# Mutating an antibody against an AsnC/Lrp domain protein

The target was a transcription regulator AsnC/Lrp ligand binding domain-containing protein: MPVLAFIFIECTVGKAKDVAKKIAKISGVRISHAVTGAYDTIALIEAPDVNALGTTVVSKIQAVPGVLRTSTNVVVE

The starting binder was an antibody Fv: VH: QVQLQESGPGLVKPSQTLSLTCSFSGFSLSTYSMDVGWIRQPSGKGLEWLAHIDWLDKKYYNPSLKSRLTISKDTSKNQVSLKITSVTAADTAVYFCAHLKKLYFKFDYWGQGTLVTVSS VL: DIQMTQSTSSLSASVGDRVTITCRASQSISNDLNWYQQKPGKAVKLLIYYAKKLQSGVPSRFSGSGSGTDYTLTISSLQQEDFATYFCQQGTINPLTFGQGTKLEIK

Predicted starting complex, target first:
């Protein structure tokens, strides 16, 4: 069963918009935006299952230049 | 039932703009995981992805053709259009539109294709 | 960009044969590989997605295998209607890219 998650992303200074654009090119990424507030970029992603969420989609996001830290928030409702 | 149909000009002269329309039914571009894409195939050659457009009107282009491509949608008519400017003989191909799922980036339903020939 | 290579451009086989078609990615694609069938005069058909998942309505004689950079499509017992060209496509990241195709000829 596919799963949904919000990924809250901390970026290096000045990189939030570039990170959001690069993340949007990855399969399963439904929404990706630079934002104001405690985090710099927020993405909504779809993955085949919980394991693939961590091992493929989140790992690809973390590999984007300018990503410092990610927080994965799986949708439960 | 998901269906897509391409329509195009058939023949276009070099340097003109090629305009294509994809008419579809059985799904809506207002659904956030549903995209429509364009793929072309020159005679005897492989498939080349050109562009796709999503429900937020976000547009994705093949970087090798990006400066010449414009994709757009008309959600009320269930249509997606593609324009290619400054065409040459290299743009002669069968053009397909297809439904694209962002999960897996799979093209799960295709139109039958429309031949466009660029000739003097 | 990720290049997809199908090293065999055409192959011939008989009805009932087991056939394999190979596809290589220029870098690892984490099973984000789709297979398509194209017959003259017909719409392209998705067969396999995510390397191994069978699309709804596709006969079970079609299967996919592989990982990393190397993937295969297998037809376990070739039927007359399987005469077609087969394409692989990576679905990991834009730009989306296809293999050159493998034409399967049946005698």
């Amino acid at each position: 069963m596919p799963v949904l998650a919000f990924i809250f992303i901390e970026c290096t200074v000045g990189k939030a918009k570039d990170v959001a654009k690069k993340i949007a090119k990855i399969s399963g990424v439904r929404i990706s935006h630079a934002v104001t507030g405690a985090y710099d970029t927020i993405a909504l992603i779809e993955a085949p299952d919980v394991n693939a969420l961590g091992t493929t989609v989140v790992s690809k996001i973390q590999a984007v230049p300018g990503v410092l830290r990610t927080s994965t928030n799986v949708v439960v409702e | 039932q998901v269906q897509l149909q391409e329509s195009g000009p058939g023949l276009v002269k070099p340097s003109q703009t090629l305009s294509l329309t994809c008419s579809f039914s059985g799904f809506s571009l207002s659904t956030y995981s549903m995209d429509v894409g364009w793929i072309r195939q020159p005679s005897g050659k492989g498939l080349e992805w050109l562009a796709h457009i999503d429900w937020l009107d976000k547009k994705y282009y093949n970087p090798s053709l990006k400066s010449r491509l414009t994709i757009s949608k008309d959600t009320s008519k269930n249509q997606v259009s593609l324009k290619i400017t400054s065409v040459t003989a290299a743009d002669t191909a069968v053009y397909f539109c297809a439904h694209l799922k962002k999960l897996y980036f799979k093209f799960d339903y295709w139109g039958q294709g429309t031949l466009v020939t660029v000739s003097s | 960009d990720i290049q997809m290579t199908q090293s065999t451009s055409s192959l011939s086989a008989s009805v009932g044969d087991r056939v394999t078609i190979t596809c290589r990615a220029s870098q690892s694609i984490s099973n984000d590989l789709n297979w398509y069938q194209q017959k003259p005069g017909k719409a392209v058909k998705l067969l396999i997605y995510y390397a191994k998942k069978l699309q709804s309505g596709v006969p079970s004689r079609f299967s996919g295998s592989g990982s990393g950079t190397d993937y295969t499509l297998t037809i376990s017992s070739l039927q007359q209607e399987d005469f077609a060209t087969y394409f692989c496509q990576q679905g990991t990241i834009n730009p989306l890219t296809f293999g050159q195709g493998t034409k399967l000829e049946i005698k």

The site centered on a target loop, Ile26 to Val29, running from a helix bearing Ala24 and Lys25 into a strand bearing Arg30. Nearby lay a patch formed by Pro2, Glu46, Ala47 and Pro48, and a helix carrying Lys60. The antibody reached this surface mainly with CDR-H3 and CDR-L3.

Below, antibody residues are labeled heavy-chain or light-chain, and the residues they touch belong to the target. Numbering runs sequentially along each chain. All structures and effects on binding were computed predictions, not measurements. Each mutant was built on and compared with the incumbent, the best design so far.

## Mutant 1

Light-chain Ser30Asp and Thr92Glu added two acids. Ser30 had grazed Thr56 and Lys60, while Thr92 had rested against Lys60 and shared a backbone hydrogen bond with Ser27. Predicted binding dropped sharply. No reliable pose emerged, despite the target's nearby positive charge.

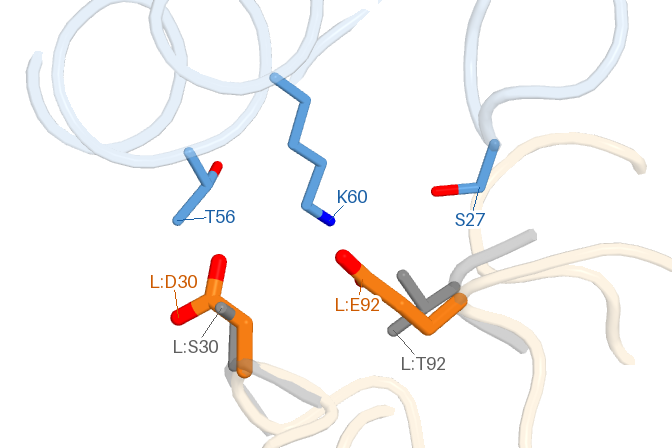
Light-chain Ser30Asp and Thr92Glu overlaid on the incumbent's pose, with old side chains gray, new ones orange, and target Ser27, Thr56 and Lys60 blue. The close-ups each come from a single predicted structure, whose polar contacts are dashed; the description keeps to bonds found in a majority of the models.

## Mutant 2

Light-chain Thr92Glu came with heavy-chain Tyr32Phe, which removed the hydroxyl from a residue hydrogen-bonded to Arg30. The prediction was strongly unfavorable. The pose was uncertain, and suspicion fell on the recurring glutamate, though it was not tested alone.

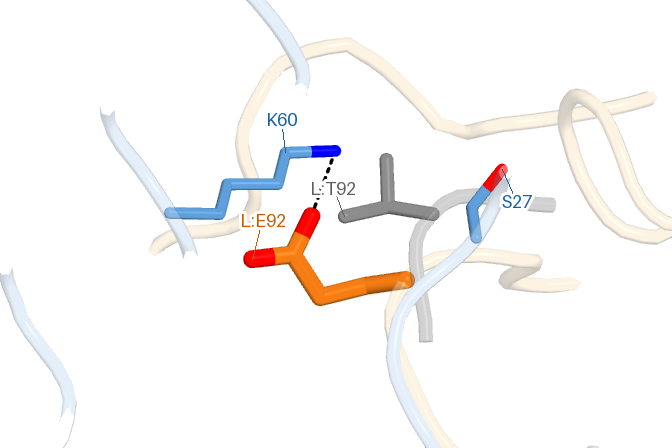
Light-chain Thr92Glu beside target Ser27 and Lys60.

## Mutant 3

Heavy-chain Tyr32Leu and Lys58Met replaced Arg30's partner and a lysine that brushed Ala24 and Ser32. If both were made, binding would probably be about the same, so the incumbent stayed. Leu32 met Arg30 without a hydrogen bond, suggesting that bond was dispensable, and Met58 grazed His33.

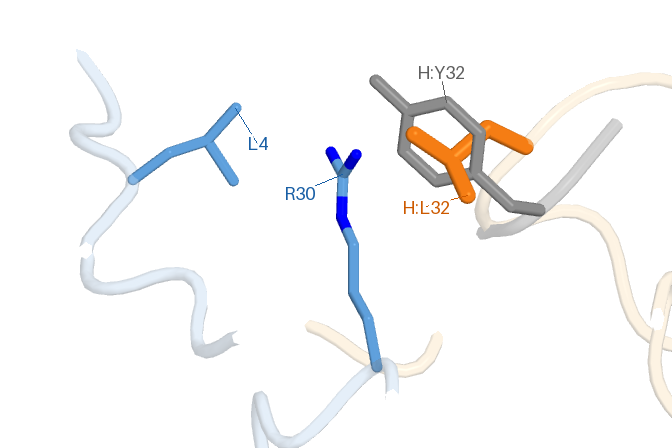
Heavy-chain Tyr32Leu with target Leu4 and Arg30.

## Mutant 4

Light-chain Tyr50Leu and Ile93Asp changed a ring lying against Pro48 and a side chain nestled against Lys25 and Ile26. For predicted binding, the pair was very harmful. No dependable pose resulted; placing a charge in a nonpolar contact may have cost, as may losing the ring.

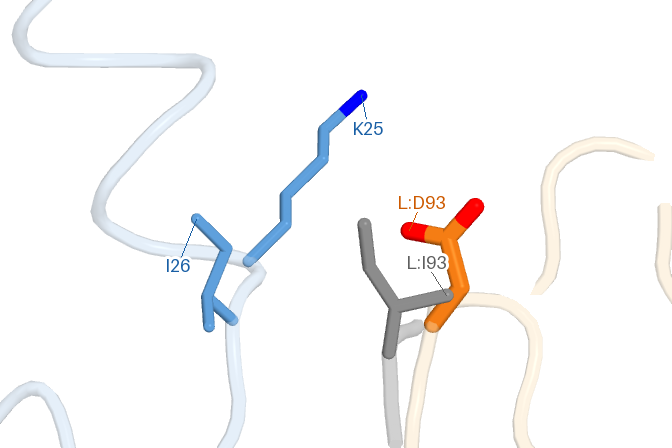
Light-chain Ile93Asp overlaid on the incumbent's pose near target Lys25 and Ile26.

## Mutant 5

Heavy-chain Trp55Gln accompanied light-chain Asn94Ile. Trp55 had no lasting contact, while Asn94 had leaned on Lys25 and hydrogen-bonded to it, backbone to backbone. Modelled binding rose sharply, and this became the incumbent.

Ile94 kept both interactions, and Gln55 remained unengaged. Isoleucine may better suit the hydrocarbon stem of Lys25, but the contacts did not settle which mutation helped.

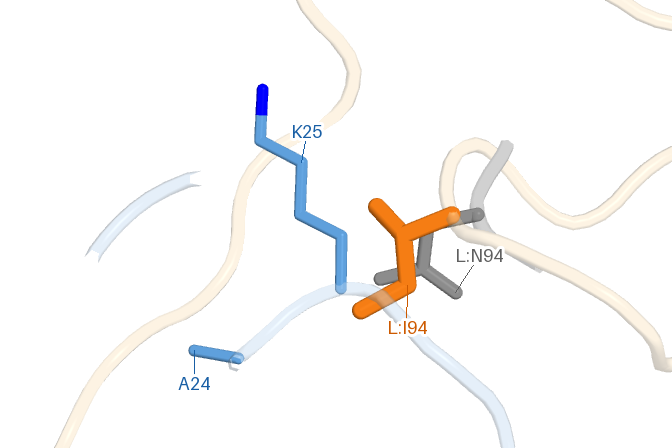
Light-chain Asn94Ile with target Ala24 and Lys25.

## Mutant 6

Heavy-chain Tyr60Phe altered a glancing contact with Ala24, and light-chain Gly91Asn replaced a glycine whose backbone hydrogen-bonded to Ser27. The computed effect was highly unfavorable. The antibody could not be placed reliably, perhaps because a side chain at position 91 disturbed CDR-L3.

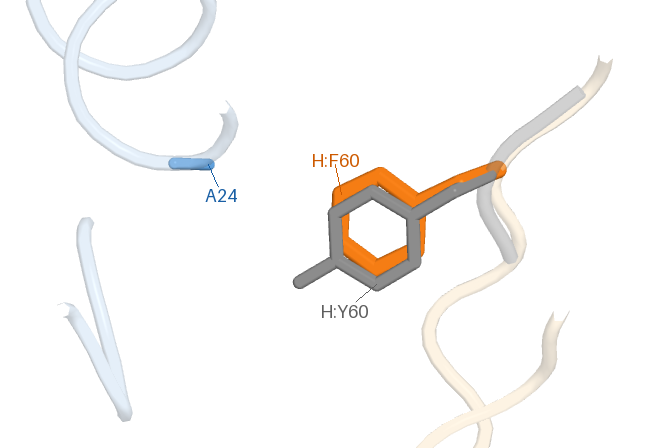
Heavy-chain Tyr60Phe beside target Ala24.

## Mutant 7

Heavy-chain Tyr32Asn and Lys58Asp replaced the ring against Arg30 and the lysine skimming Ala24 and Ser32. With both made, binding would probably be improved, and both were carried forward.

Neither new residue held a steady contact, but heavy-chain Leu103 regained Pro2 and light-chain Tyr50 regained Pro48. The antibody may have settled differently, or the more negative charge may have suited this lysine-bearing site.

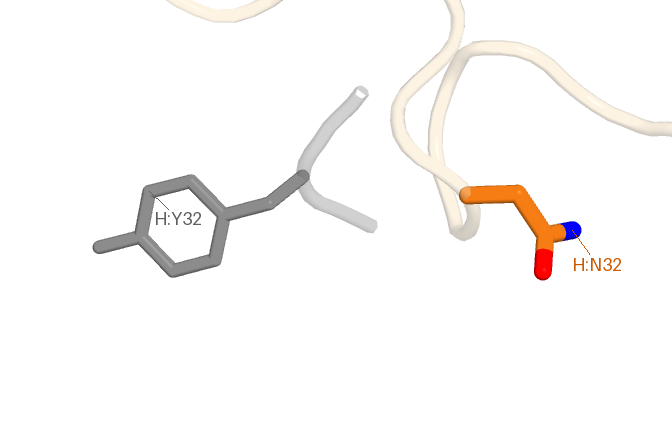
Heavy-chain Tyr32Asn, with the earlier binder overlaid on the new pose.

## Mutant 8

Heavy-chain Leu103Trp enlarged the residue covering Pro2, Glu46, Ala47 and Pro48, while light-chain Gly91Glu replaced the glycine bonded to Ser27. The pair was predicted to be severely harmful. No trustworthy pose formed, and crowding at either position was plausible.

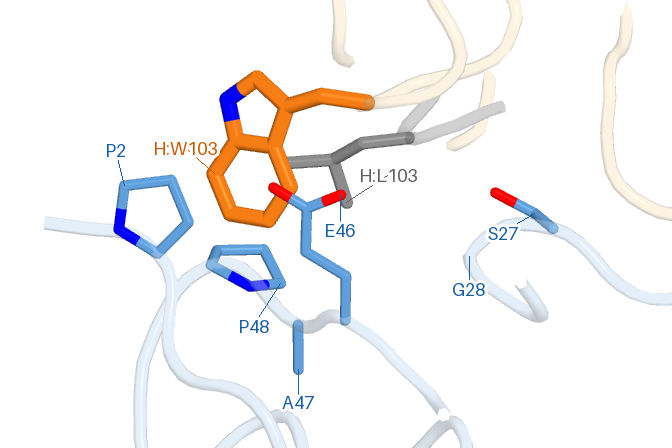
Heavy-chain Leu103Trp overlaid on the incumbent's pose among target Pro2, Glu46, Ala47 and Pro48.

## Mutant 9

Light-chain Ser30Asp and Thr92Glu returned on the newer incumbent, where Ser30 brushed Thr56 and Lys60 and Thr92 bonded to Ser27's backbone. Binding again fell steeply, per the model. The pose was unresolved, so the intervening mutations had not rescued this pair.

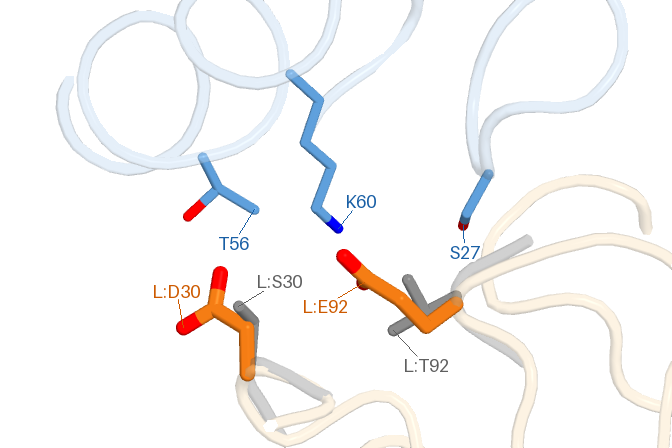
Light-chain Ser30Asp and Thr92Glu overlaid on the incumbent's pose near target Ser27, Thr56 and Lys60.

## Mutant 10

Light-chain Gly91Asp and Ile93Val changed the glycine bonded to Ser27 and shortened the side chain against Lys25 and Ile26. The prediction was heavily unfavorable. With no credible pose, a distorted loop and thinner packing both remained possible causes.

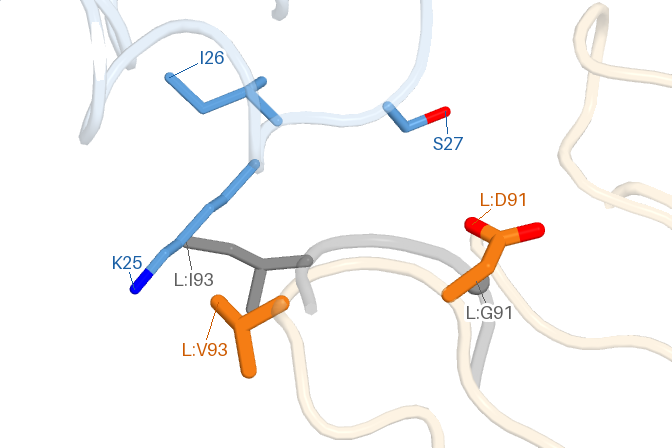
Light-chain Gly91Asp and Ile93Val overlaid on the incumbent's pose near target Lys25, Ile26 and Ser27.

## Mutant 11

Light-chain Gly91Ser and Thr92Glu changed two neighbors whose backbones hydrogen-bonded to Ser27. If they were made, binding would probably be badly compromised.

Glu92 kept its backbone bond and formed a salt bridge with Lys60, but Ser91 only grazed Ser27, and light-chain Ile93 lost Ile26. The new charge pair apparently could not offset a poorer fit along the target loop.

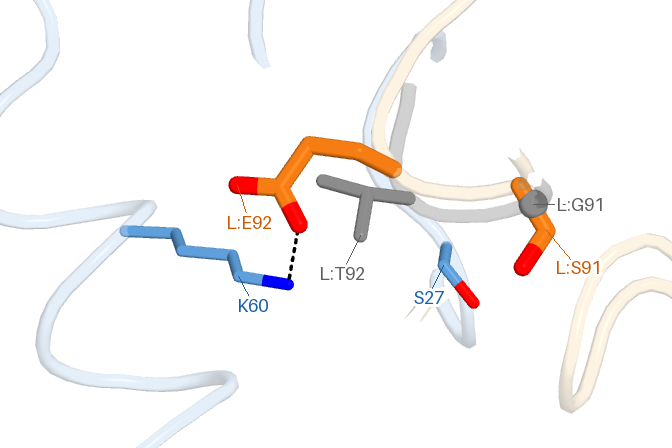
Light-chain Gly91Ser and Thr92Glu with target Ser27 and Lys60.

## Mutant 12

Light-chain Ser30Asn and Ile93Tyr replaced the serine skimming Thr56 and Lys60 and the isoleucine against Lys25 and Ile26. For modelled binding, this was harmful. Asn30 stayed marginal, while Tyr93 kept Ile26 but traded Lys25 for Lys60, suggesting the ring fitted the isoleucine's niche poorly.

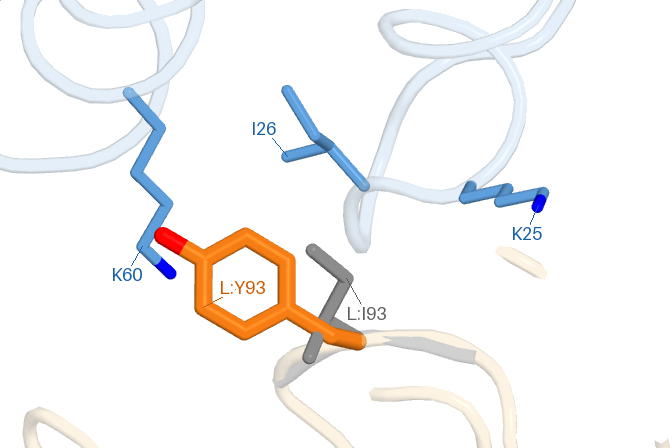
Light-chain Ile93Tyr with target Lys25, Ile26 and Lys60.

## Mutant 13

Heavy-chain Asn32Tyr reverted an unengaged residue, and light-chain Ser30Tyr enlarged the serine at the edge of Thr56 and Lys60. Predicted binding rose, giving a new incumbent.

Heavy-chain Tyr32 again met Arg30, and light-chain Tyr30 lay across Thr55, Ser59 and Lys60, although light-chain Gly91 lost its bond to Ser27. Either ring may have helped by covering surface beyond a small residue's reach.

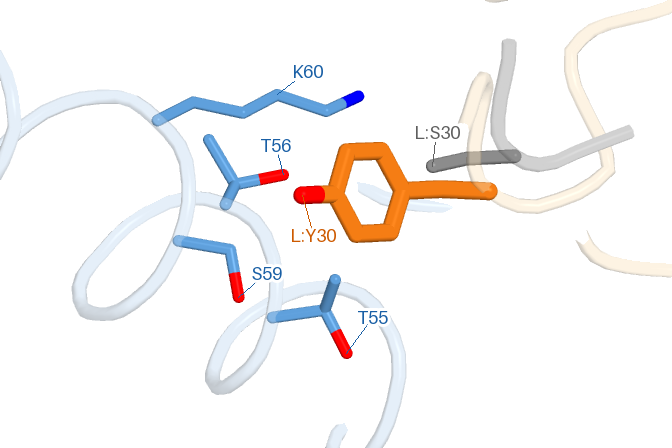
Light-chain Ser30Tyr with target Thr55, Thr56, Ser59 and Lys60.

## Mutant 14

Heavy-chain Tyr60Lys and Phe105Lys replaced one ring grazing Ala24 and another seated on Lys25, Ile26 and Ser27. The computed result was strongly unfavorable. No reliable pose remained; lost aromatic packing and repulsion from the target's lysines were plausible reasons.

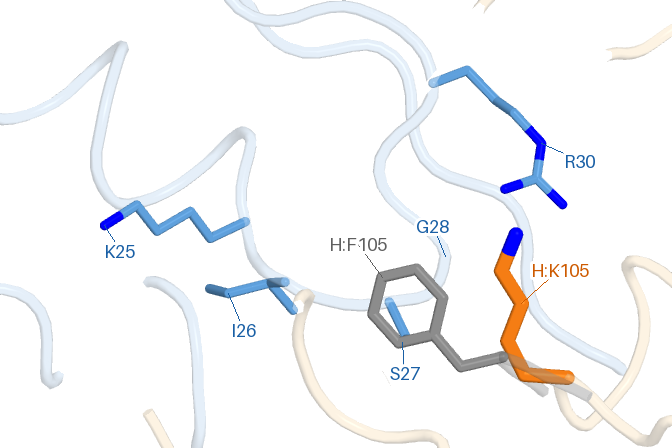
Heavy-chain Phe105Lys with target Lys25, Ile26, Ser27, Gly28 and Arg30.

## Mutant 15

Light-chain Tyr30Leu removed the ring on Thr55, Ser59 and Lys60, while light-chain Gly91Tyr added one where glycine brushed Ser27. Were both made, binding would probably suffer greatly.

Leu30 held no steady contact, and Tyr91 pressed against Ser27. Heavy-chain Leu56 picked up Ile31, heavy-chain Leu103 traded Pro2 for Gly28, and both heavy-chain Tyr104 and light-chain Tyr50 left Pro48. Such scattered changes suggested that the whole antibody had shifted.

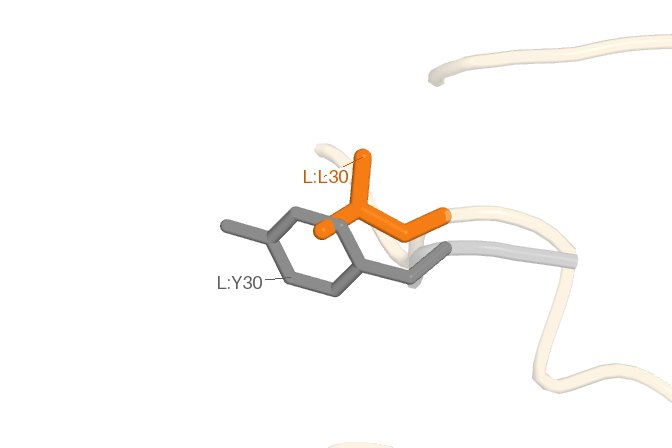
Light-chain Tyr30Leu, with the earlier binder overlaid on the new pose.

## Mutant 16

Heavy-chain Tyr60Arg changed the ring near Ala24, and light-chain Ile93Leu reshaped the side chain on Lys25 and Ile26. The pair was very harmful to predicted binding. Arg60 only brushed Lys21 and Ala24, and Leu93 lost Lys25, though light-chain Gly91 regained its Ser27 bond. Altered branching or added positive charge could have been responsible.

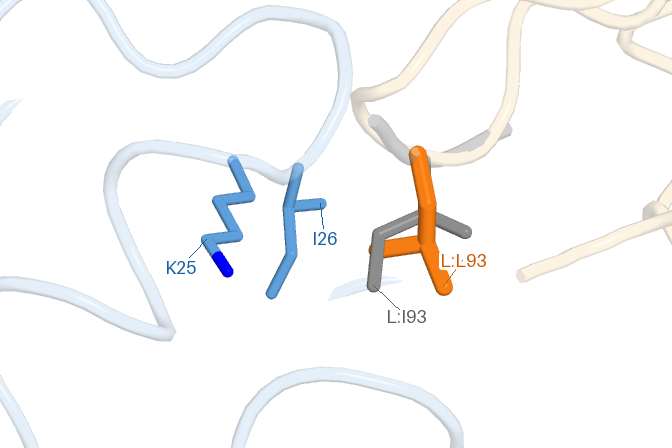
Light-chain Ile93Leu with target Lys25 and Ile26.

## Mutant 17

Heavy-chain Lys102Arg and Leu103Gly changed Gly28's backbone partner and the leucine covering the Pro48 patch. Binding dropped steeply in the model.

Arg102 kept the Gly28 bond and added one to Val29's backbone, and light-chain Gly91 bonded to Ser27 again, but Gly103 merely grazed Gly28. Losing the leucine's packing probably outweighed the extra hydrogen bonds.

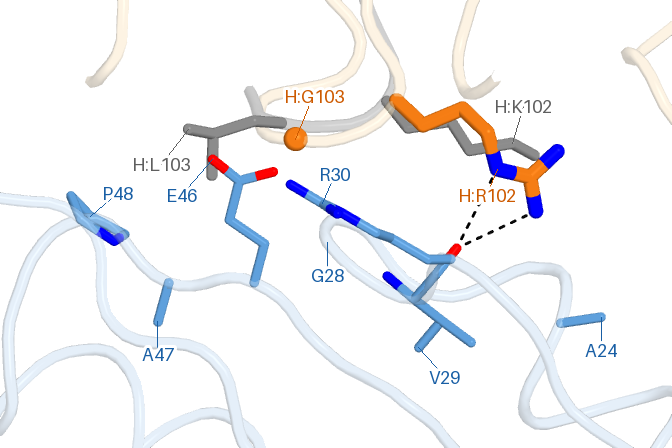
Heavy-chain Lys102Arg and Leu103Gly with target Gly28, Val29, Glu46, Ala47 and Pro48.

## The final design and what this target wants

Mutant 13 was the overall best, with predicted binding far better than the start's and a confidently modelled interface. It carried heavy-chain Trp55Gln and Lys58Asp, plus light-chain Ser30Tyr and Asn94Ile.

Its sequence was: VH: QVQLQESGPGLVKPSQTLSLTCSFSGFSLSTYSMDVGWIRQPSGKGLEWLAHIDQLDDKYYNPSLKSRLTISKDTSKNQVSLKITSVTAADTAVYFCAHLKKLYFKFDYWGQGTLVTVSS VL: DIQMTQSTSSLSASVGDRVTITCRASQSIYNDLNWYQQKPGKAVKLLIYYAKKLQSGVPSRFSGSGSGTDYTLTISSLQQEDFATYFCQQGTIIPLTFGQGTKLEIK

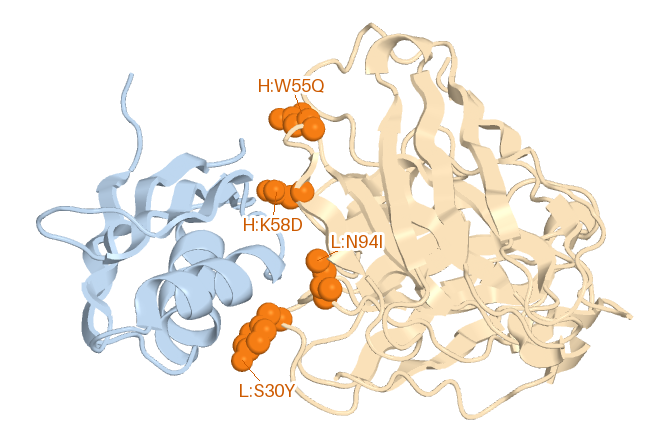
The final complex, with the target pale blue, the antibody pale orange, and side chains that differ from the start as orange spheres.

The predictions favored backbone hydrogen bonds along the target loop, surrounded by nonpolar side chains. Heavy-chain Lys102 bonded to Gly28, and light-chain Thr92 and Ile94 to Ser27 and Lys25. Around them, the preferred design kept an aromatic heavy-chain Phe105 and branched light-chain Ile93 against Lys25 and Ile26.

On the flanks, it used a medium-sized hydrophobe, heavy-chain Leu103, on the Pro48 patch, supported by heavy-chain Tyr104 and light-chain Tyr50. Light-chain Tyr30 covered the Lys60 helix, where light-chain Asp32 supplied a salt bridge. Heavy-chain position 32, facing Arg30, appeared more forgiving.

The predictions disfavored every mutant that replaced light-chain Gly91 or Ile93, put glutamate at light-chain 92, resized heavy-chain Leu103, or placed positive charge at heavy-chain 60 or 105. Because mutations came in pairs, each individual warning remains an inference. Overall, the models favored preserving close packing over gaining a salt bridge or hydrogen bond at its expense.